# Nanobody substitutions against a Methylobacterium DUF4926 protein

The site on this DUF4926 domain-containing protein from Methylobacterium poses a mixed chemical problem. Leucines and valines lie among charged residues on its strands and loops, so a binder has to cover greasy surface without leaving nearby charges buried and unpaired.

Target sequence: MVVDSRSPADRAPTGTAFRELDRVRTLAEVIGEDGERVPVGSTGTIVAVWGAGAAFDVEFTRPVEALAAIAPEDLVLVERAGA

Starting nanobody: QVQLVESGGGLVQAGGSLRLSCAASGFSSDNVIMAWYRQAPGKQRELVAAIFSDGTALYADFVKGRFTISRGNAKNTVYLQMNSLSVEDTAVYYCATLIVGDGLLGTRYWGQGTQVTVSS

Predicted starting complex, target first:
């Protein structure tokens, strides 16, 4: 069996894994809107939800200030909003 | 070349437990994130748990304390202890590793997957 991140099911959005104001940690290096490099493992805050949870805007303040759109498979919850 | 080998999947009755193992090799960095993902038929692949190089373990909300990710004594080995399994946990479980560089792009590597089937 071959490792395949291109599974056909990857193109189908499902329910939301995260909510606005959830704190999350990224499982990928992401590039912010202004070209910032946000290292894998960085912590940020969800500030918008797109496509019924197909993507999330995440705001980072450390190590760099950045805003990036990130897929839910590249995020993990640190703290649920209102917890 | 990077290789990840999962094991421990199988058939289990609801309420039961399984322990998944993953051994990763083919890279020299000690700064890696190890993670488990799963994919059920007709669904998107989703994160289950991740363990970061600083030892922090984080979980998807649906885990609700039932699963535990841990690193093993062997270099780049992780486990996923799954307790209180339900039919909704039926999926192929994939191990993944992400190599963290000094400002470099992380590269994600995947295992072949191991089937977990929970019967009611």
């Amino acid at each position: 069996m071959v490792v395949d991140s291109r599974s056909p099911a990857d193109r189908a959005p499902t329910g939301t894994a995260f909510r606005e104001l959830d704190r999350v940690r990224t499982l990928a290096e992401v590039i912010g809107e202004d070209g910032e490099r946000v290292p894998v493992g960085s912590t940020g805050t969800i500030v918008a939800v797109w496509g019924a949870g197909a993507a999330f805007d995440v705001e980072f303040t450390r190590p760099v200030e950045a805003l990036a759109a990130i897929a839910p498979e590249d995020l993990v919850l640190v703290e649920r909003a209102g917890a | 070349q990077v290789q990840l080998v999962e094991s421990g999947g199988g058939l289990v009755q609801a309420g039961g437990s399984l322990r998944l193992s993953c051994a990763a090799s083919g890279f020299s960095s000690d700064n890696v994130i190890m993670a488990w993902y799963r994919q059920a038929p007709g669904k998107q692949r989703e994160l289950v748990a991740a363990i970061f190089s600083d030892g922090t373990a984080l979980y998807a909300d649906f885990v609700k304390g039932r699963f535990t990710i841990s690193r093993g004594n062997a270099k780049n080995t992780v486990y996923l202890q799954m307790n209180s399994l339900s039919v909704e946990d039926t999926a192929v479980y994939y191990c993944a590793t992400l190599i963290v560089g000094d400002g470099l792009l992380g590269t994600r590597y995947w295992g072949q997957g191991t089937q977990v089937t929970v019967s009611s």

All structures and binding outcomes here are computer predictions, not measurements. Numbering is sequential along each chain and follows no antibody scheme. Each mutant is made from, and compared with, the working design, meaning the best nanobody so far. Substitutions carry forward only where stated.

## L105T

Q: Binder L105, in CDR3, rests against E29 in a target loop. What does a smaller, polar threonine do here?

A: Predicted binding is weaker. The mutant has no reliable placement on the target, so contacts cannot explain the loss.

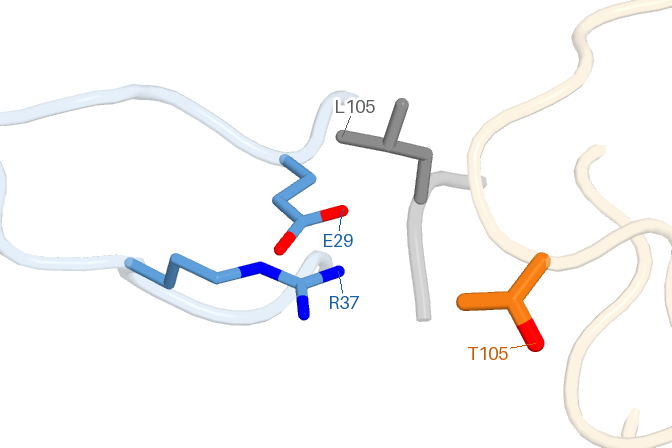
L105T overlaid on the earlier pose, with the old side chain gray, the new one orange and target E29 and R37 blue. Dashes in these pictures mark polar contacts in a single prediction; the text goes by what most predictions agree on, which may be fewer bonds.

## F52E+L105I

Q: Binder F52, in CDR2, lies against target R25, L27, G41 and V76, while binder L105 meets target E29. How do glutamate and isoleucine fare in their places?

A: The mutant ranks worse, and its pose is uncertain. A charge may suit the greasy patch under F52 poorly, though the two effects cannot be separated.

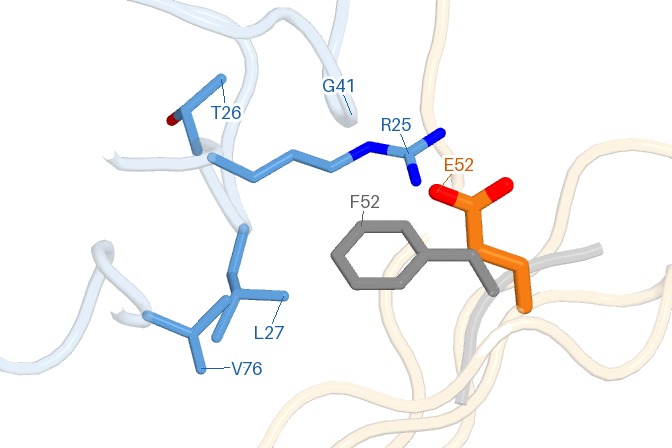
F52E overlaid on the earlier pose near target R25, L27, G41 and V76.

## L58V

Q: In CDR2, L58 contacts the target's strand residues R25, V76 and V78. What happens with valine?

A: The modelled interaction gets weaker, and no dependable pose emerges. Valine is still hydrophobic but is one carbon shorter, so it may not reach across these strands.

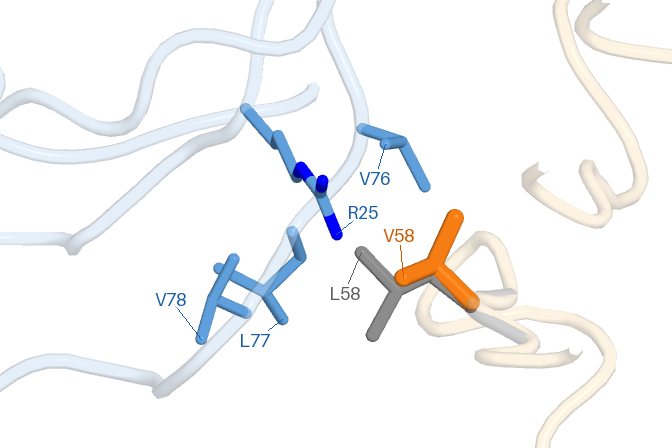
L58V overlaid on the earlier pose near target R25, V76 and V78.

## F52D+Y59V

Q: F52 covers target R25, L27, G41 and V76, and Y59, also in CDR2, grazes target V76 and L77. What if they become aspartate and valine?

A: The pair is predicted to diminish binding. Its contacts are unresolved. Trading a ring for a short acid probably sacrifices packing, but Y59V may contribute too.

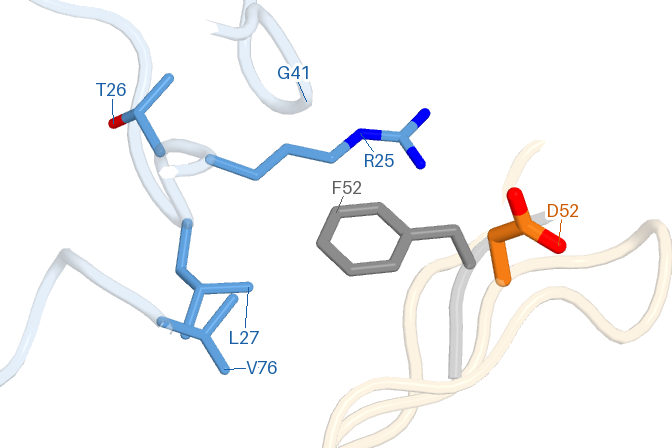
F52D overlaid on the earlier pose beside target R25, L27, G41 and V76.

## F52T

Q: What does threonine alone do in place of F52, over target R25, L27, G41 and V76?

A: Predicted binding is weaker, with no trustworthy arrangement of the complex. Threonine is uncharged, which suggests that losing the ring's broad surface is costly in itself.

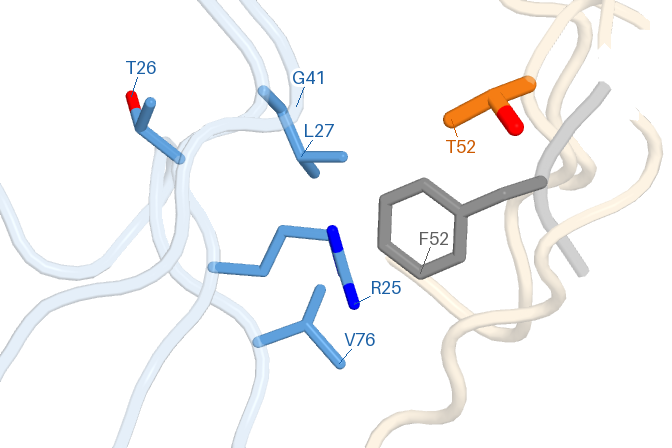
F52T with target R25, L27, G41 and V76.

## T56D

Q: T56, in CDR2, only brushes target R25. How does an aspartate near that arginine fare?

A: It ranks worse, and the binder's position is unclear. Target R25 already forms a salt bridge with binder D54, so a second acid may repel the first more than it helps.

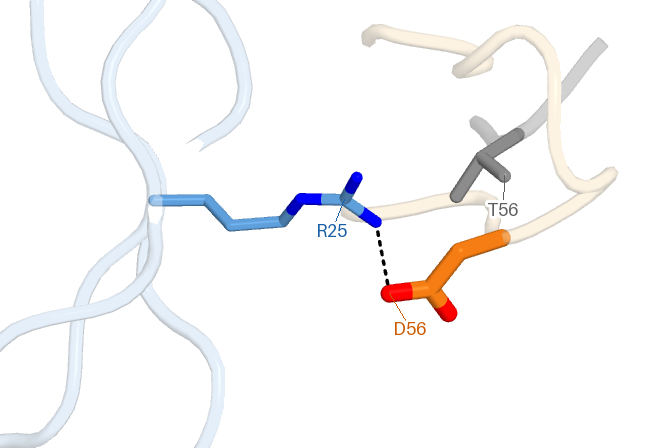
T56D with target R25.

## T56I+R108F

Q: T56 skims target R25, and R108, in CDR3, forms a salt bridge with target D74. What follows when both become hydrophobic?

A: The modelled interaction gets weaker, leaving no clear pose. Phenylalanine cannot offer polar side-chain bonds near target D74, a plausible cost, although T56I could share the blame.

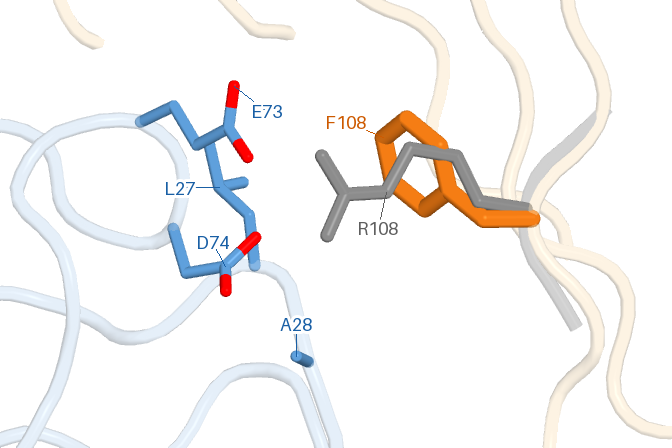
R108F overlaid on the earlier pose near target L27, A28, E73 and D74.

## F52V

Q: How does valine, small and hydrophobic, compare with F52 against target R25, L27, G41 and V76?

A: It is predicted to diminish binding, and its contacts cannot be assigned. Greasiness alone seems insufficient, perhaps because valine covers too little of the patch.

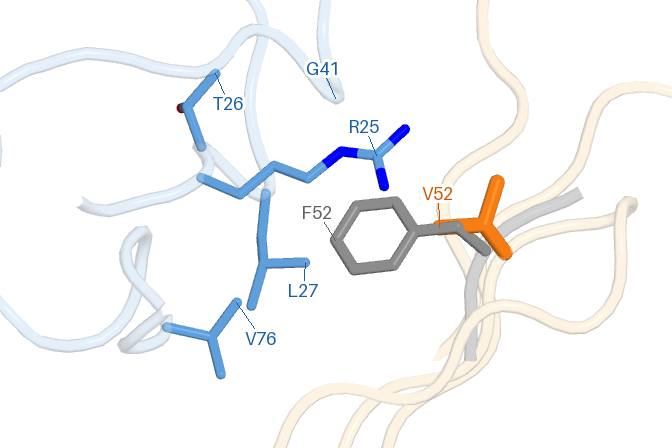
F52V overlaid on the earlier pose beside target R25, L27, G41 and V76.

## I33T

Q: I33, in CDR1, leans on V40 in a target loop. What is the effect of threonine?

A: The mutant ranks worse and cannot be placed reliably. Threonine keeps the branched shape but is shorter and carries a hydroxyl, probably a poorer match for nonpolar surface.

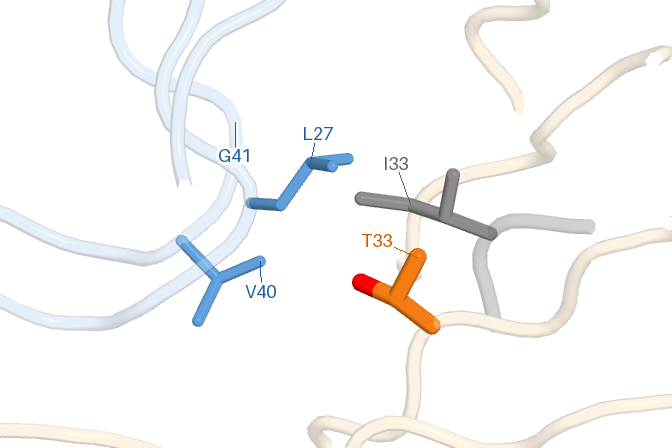
I33T with target L27, V40 and G41.

## L98I

Q: L98, in CDR3, sits against target L27. What happens with its isomer, isoleucine?

A: Predicted binding is much stronger, and L98I enters the working design. I98 only grazes target L27 and V40, while binder I33 and L105 lose their packing against target V40 and E29, respectively. These contacts do not explain the gain. Branching nearer the backbone might steady the base of CDR3.

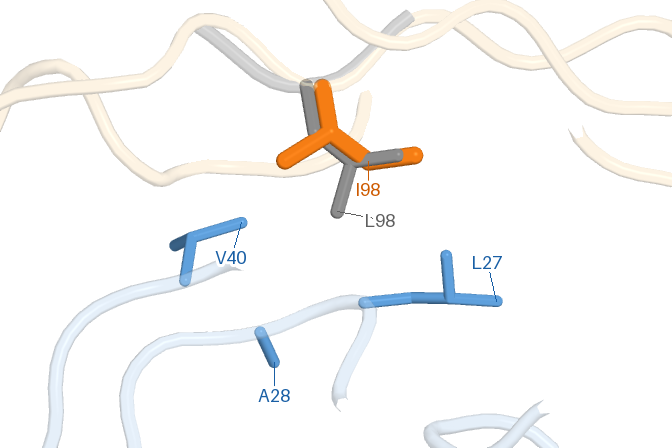
L98I with target L27, A28 and V40.

## F52H

Q: In the working design, F52 presses on target R25, L27 and V76. How does histidine's ring compare?

A: The modelled interaction gets far weaker, with no credible pose. Histidine is aromatic but smaller and more polar, so it likely matches the target's leucine and valine poorly.

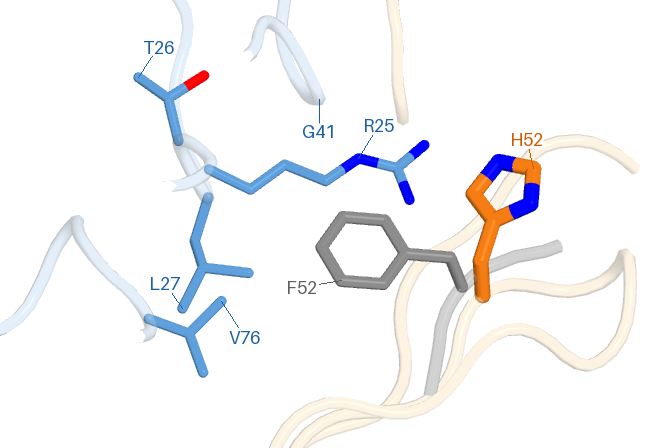
F52H overlaid on the earlier pose near target R25, L27 and V76.

## L104G

Q: L104, in CDR3, has no consistent contact with the target. What does removing its side chain do?

A: It is predicted to boost binding, so L104G joins L98I in the working design. G104 forms a backbone-to-backbone hydrogen bond with target V40, and binder L105 again rests on target E29. Glycine's flexibility probably lets the loop bring its main chain within reach.

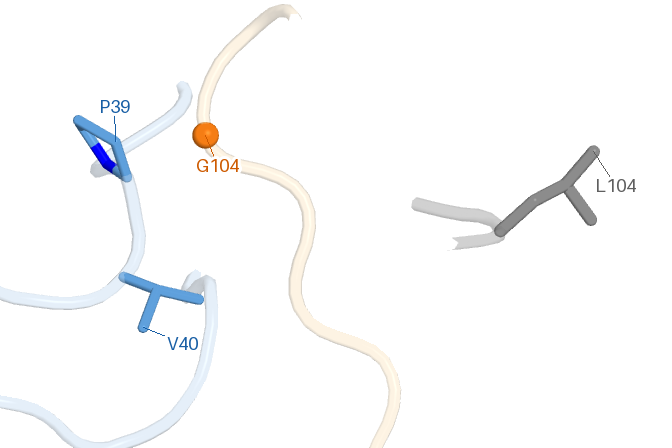
L104G near target P39 and V40, with the old binder overlaid on the new pose.

## G103D

Q: The neighbouring CDR3 residue, G103, lightly touches target P39. What does aspartate do there?

A: Predicted binding is about the same, and the working design keeps glycine. D103 merely brushes target R37, apparently too loosely for the opposite charges to help.

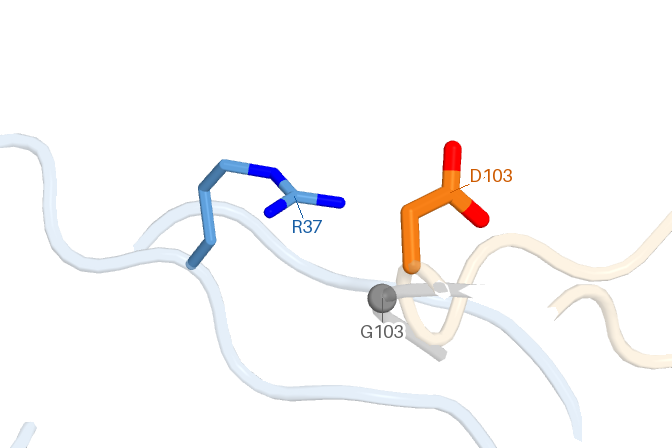
G103D with target R37.

## R108I

Q: Binder R108 now hydrogen-bonds to the backbone of target L27 as well as pairing with target D74. How does isoleucine fare?

A: It ranks far worse, and the geometry of the complex is uncertain. A hydrocarbon side chain can make neither polar interaction, which likely accounts for the drop.

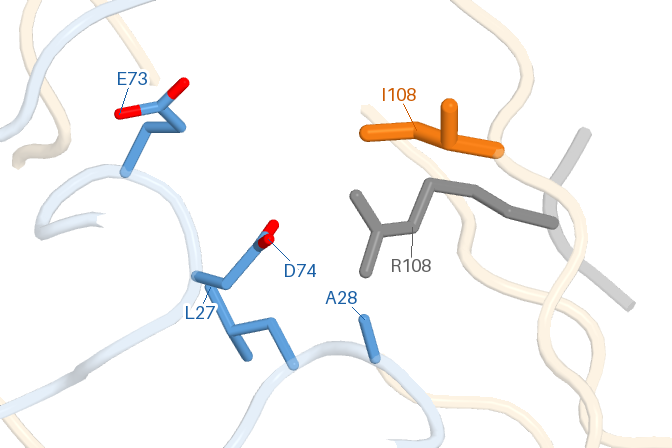
R108I with target L27, A28, E73 and D74.

## F52L

Q: F52 spans target R25, L27, G41 and V76. What happens with leucine, another large hydrophobic residue?

A: Predicted binding is much weaker, and no pose is well supported. The patch seems to favor the flat breadth of a phenyl ring over a branched chain.

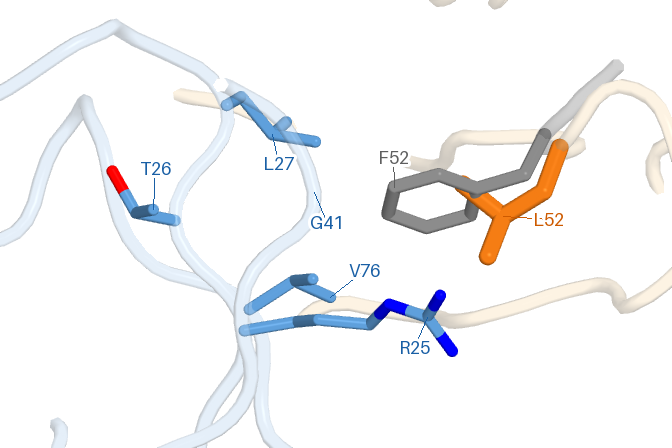
F52L with target R25, L27, G41 and V76.

## F52N

Q: What if asparagine replaces F52 on that same target patch?

A: It is predicted to diminish binding sharply. The new contacts are unknown, but a small polar amide presumably lacks both the size and the hydrophobicity of the ring.

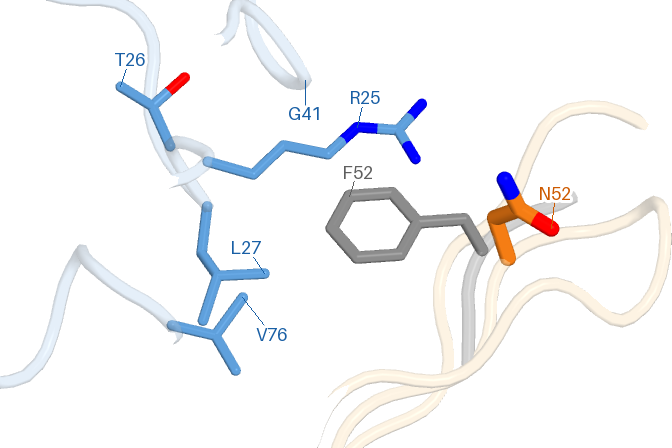
F52N overlaid on the earlier pose near target R25, L27, G41 and V76.

## G104V

Q: Binder G104 shares a main-chain hydrogen bond with target V40. What is the effect of valine?

A: The modelled interaction gets weaker. Like the earlier leucine, V104 makes no lasting target contact, suggesting that a bulky side chain hinders the loop shape needed for that bond.

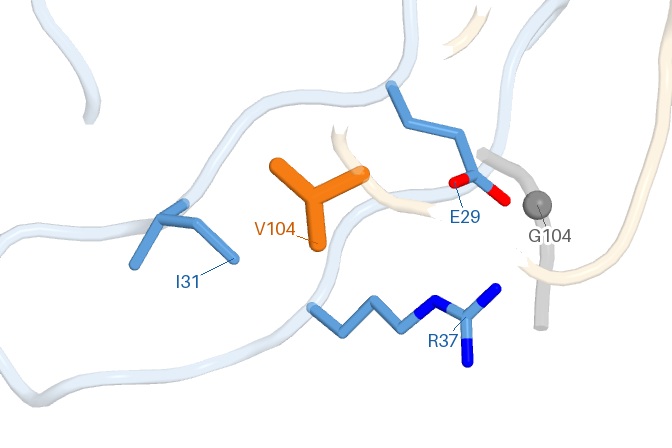
G104V near target E29, I31 and R37, with the old binder overlaid on the new pose.

## D54Y+L58F

Q: In CDR2, D54 forms a salt bridge with target R25, and L58 lies across target R25, V76 and V78. How do two aromatic replacements fare?

A: The mutant ranks far worse. Y54 hydrogen-bonds to target R25 in place of the salt bridge, and F58 keeps only target V76 and V78. Binder A50 gains contact with target L27, but binder F52 and D61 lose packing against target V76 and R80, respectively. Lost charge pairing and crowding may both matter, though neither substitution is tested alone.

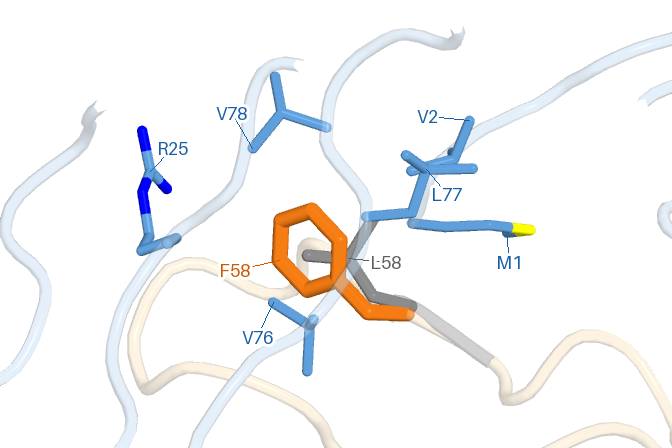
L58F near target R25, V76 and V78, with the old binder overlaid on the new pose.

## L105S+R108H

Q: In CDR3, L105 rests on target E29, while R108 engages target D74 and the backbone of target L27. What happens with serine and histidine?

A: Predicted binding is stronger, and both substitutions enter the working design. S105 just skims target E29 and V40. H108 keeps the hydrogen bond to the target L27 backbone without the salt bridge, so that bond may be the more important of the two. The contacts do not explain the gain, and neither substitution can be credited alone.

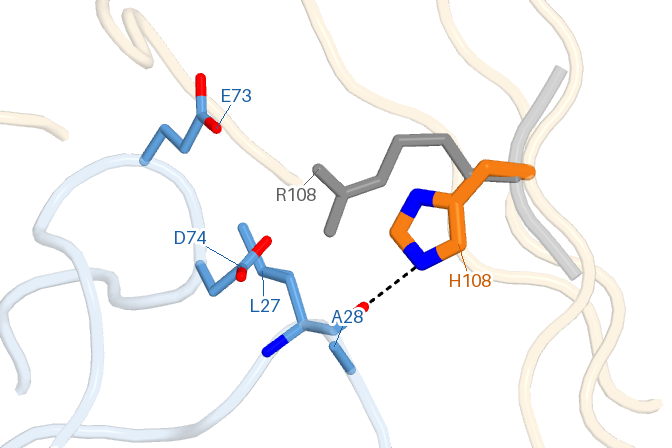
R108H with target L27, A28, E73 and D74.

## L98I+L104G+L105S+R108H

The best design overall carries these four substitutions. It ranks far better than the starting nanobody, and its interface is predicted with confidence.

Final sequence: QVQLVESGGGLVQAGGSLRLSCAASGFSSDNVIMAWYRQAPGKQRELVAAIFSDGTALYADFVKGRFTISRGNAKNTVYLQMNSLSVEDTAVYYCATIIVGDGGSGTHYWGQGTQVTVSS

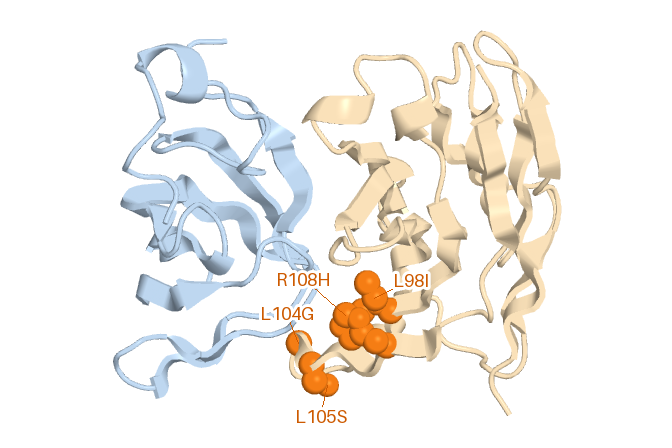
The whole final complex, with the target pale blue, the binder pale orange and side chains that differ from the start as orange spheres.

## What this target wants from a binder

The predictions favor hydrophobic cover for target L27, V40, V76 and V78. Binder I33, L47, F52 and I98 gather around target L27, binder L58 reaches target V76 and V78, and binder V100 meets target V40. Phenylalanine is preferred at 52 over every alternative tried. Shape matters elsewhere too, with isoleucine favored over leucine at 98 and leucine over valine at 58.

Around this core, the favored design supplies polar partners. Binder D54 and D61 form salt bridges with target R25 and R80, while binder Y37, G104 and H108 hydrogen-bond to the target backbone at E73, V40 and L27, respectively. Position 104 does best as glycine, and 108 with a side chain able to donate a hydrogen bond. Serine at 105 and histidine at 108 are supported only as a pair.

The predictions argue against replacing F52, placing threonine at 33 or 105, adding an acid at 56, putting bulk at 104, making 108 hydrophobic, or introducing aromatic rings at 54 and 58 together.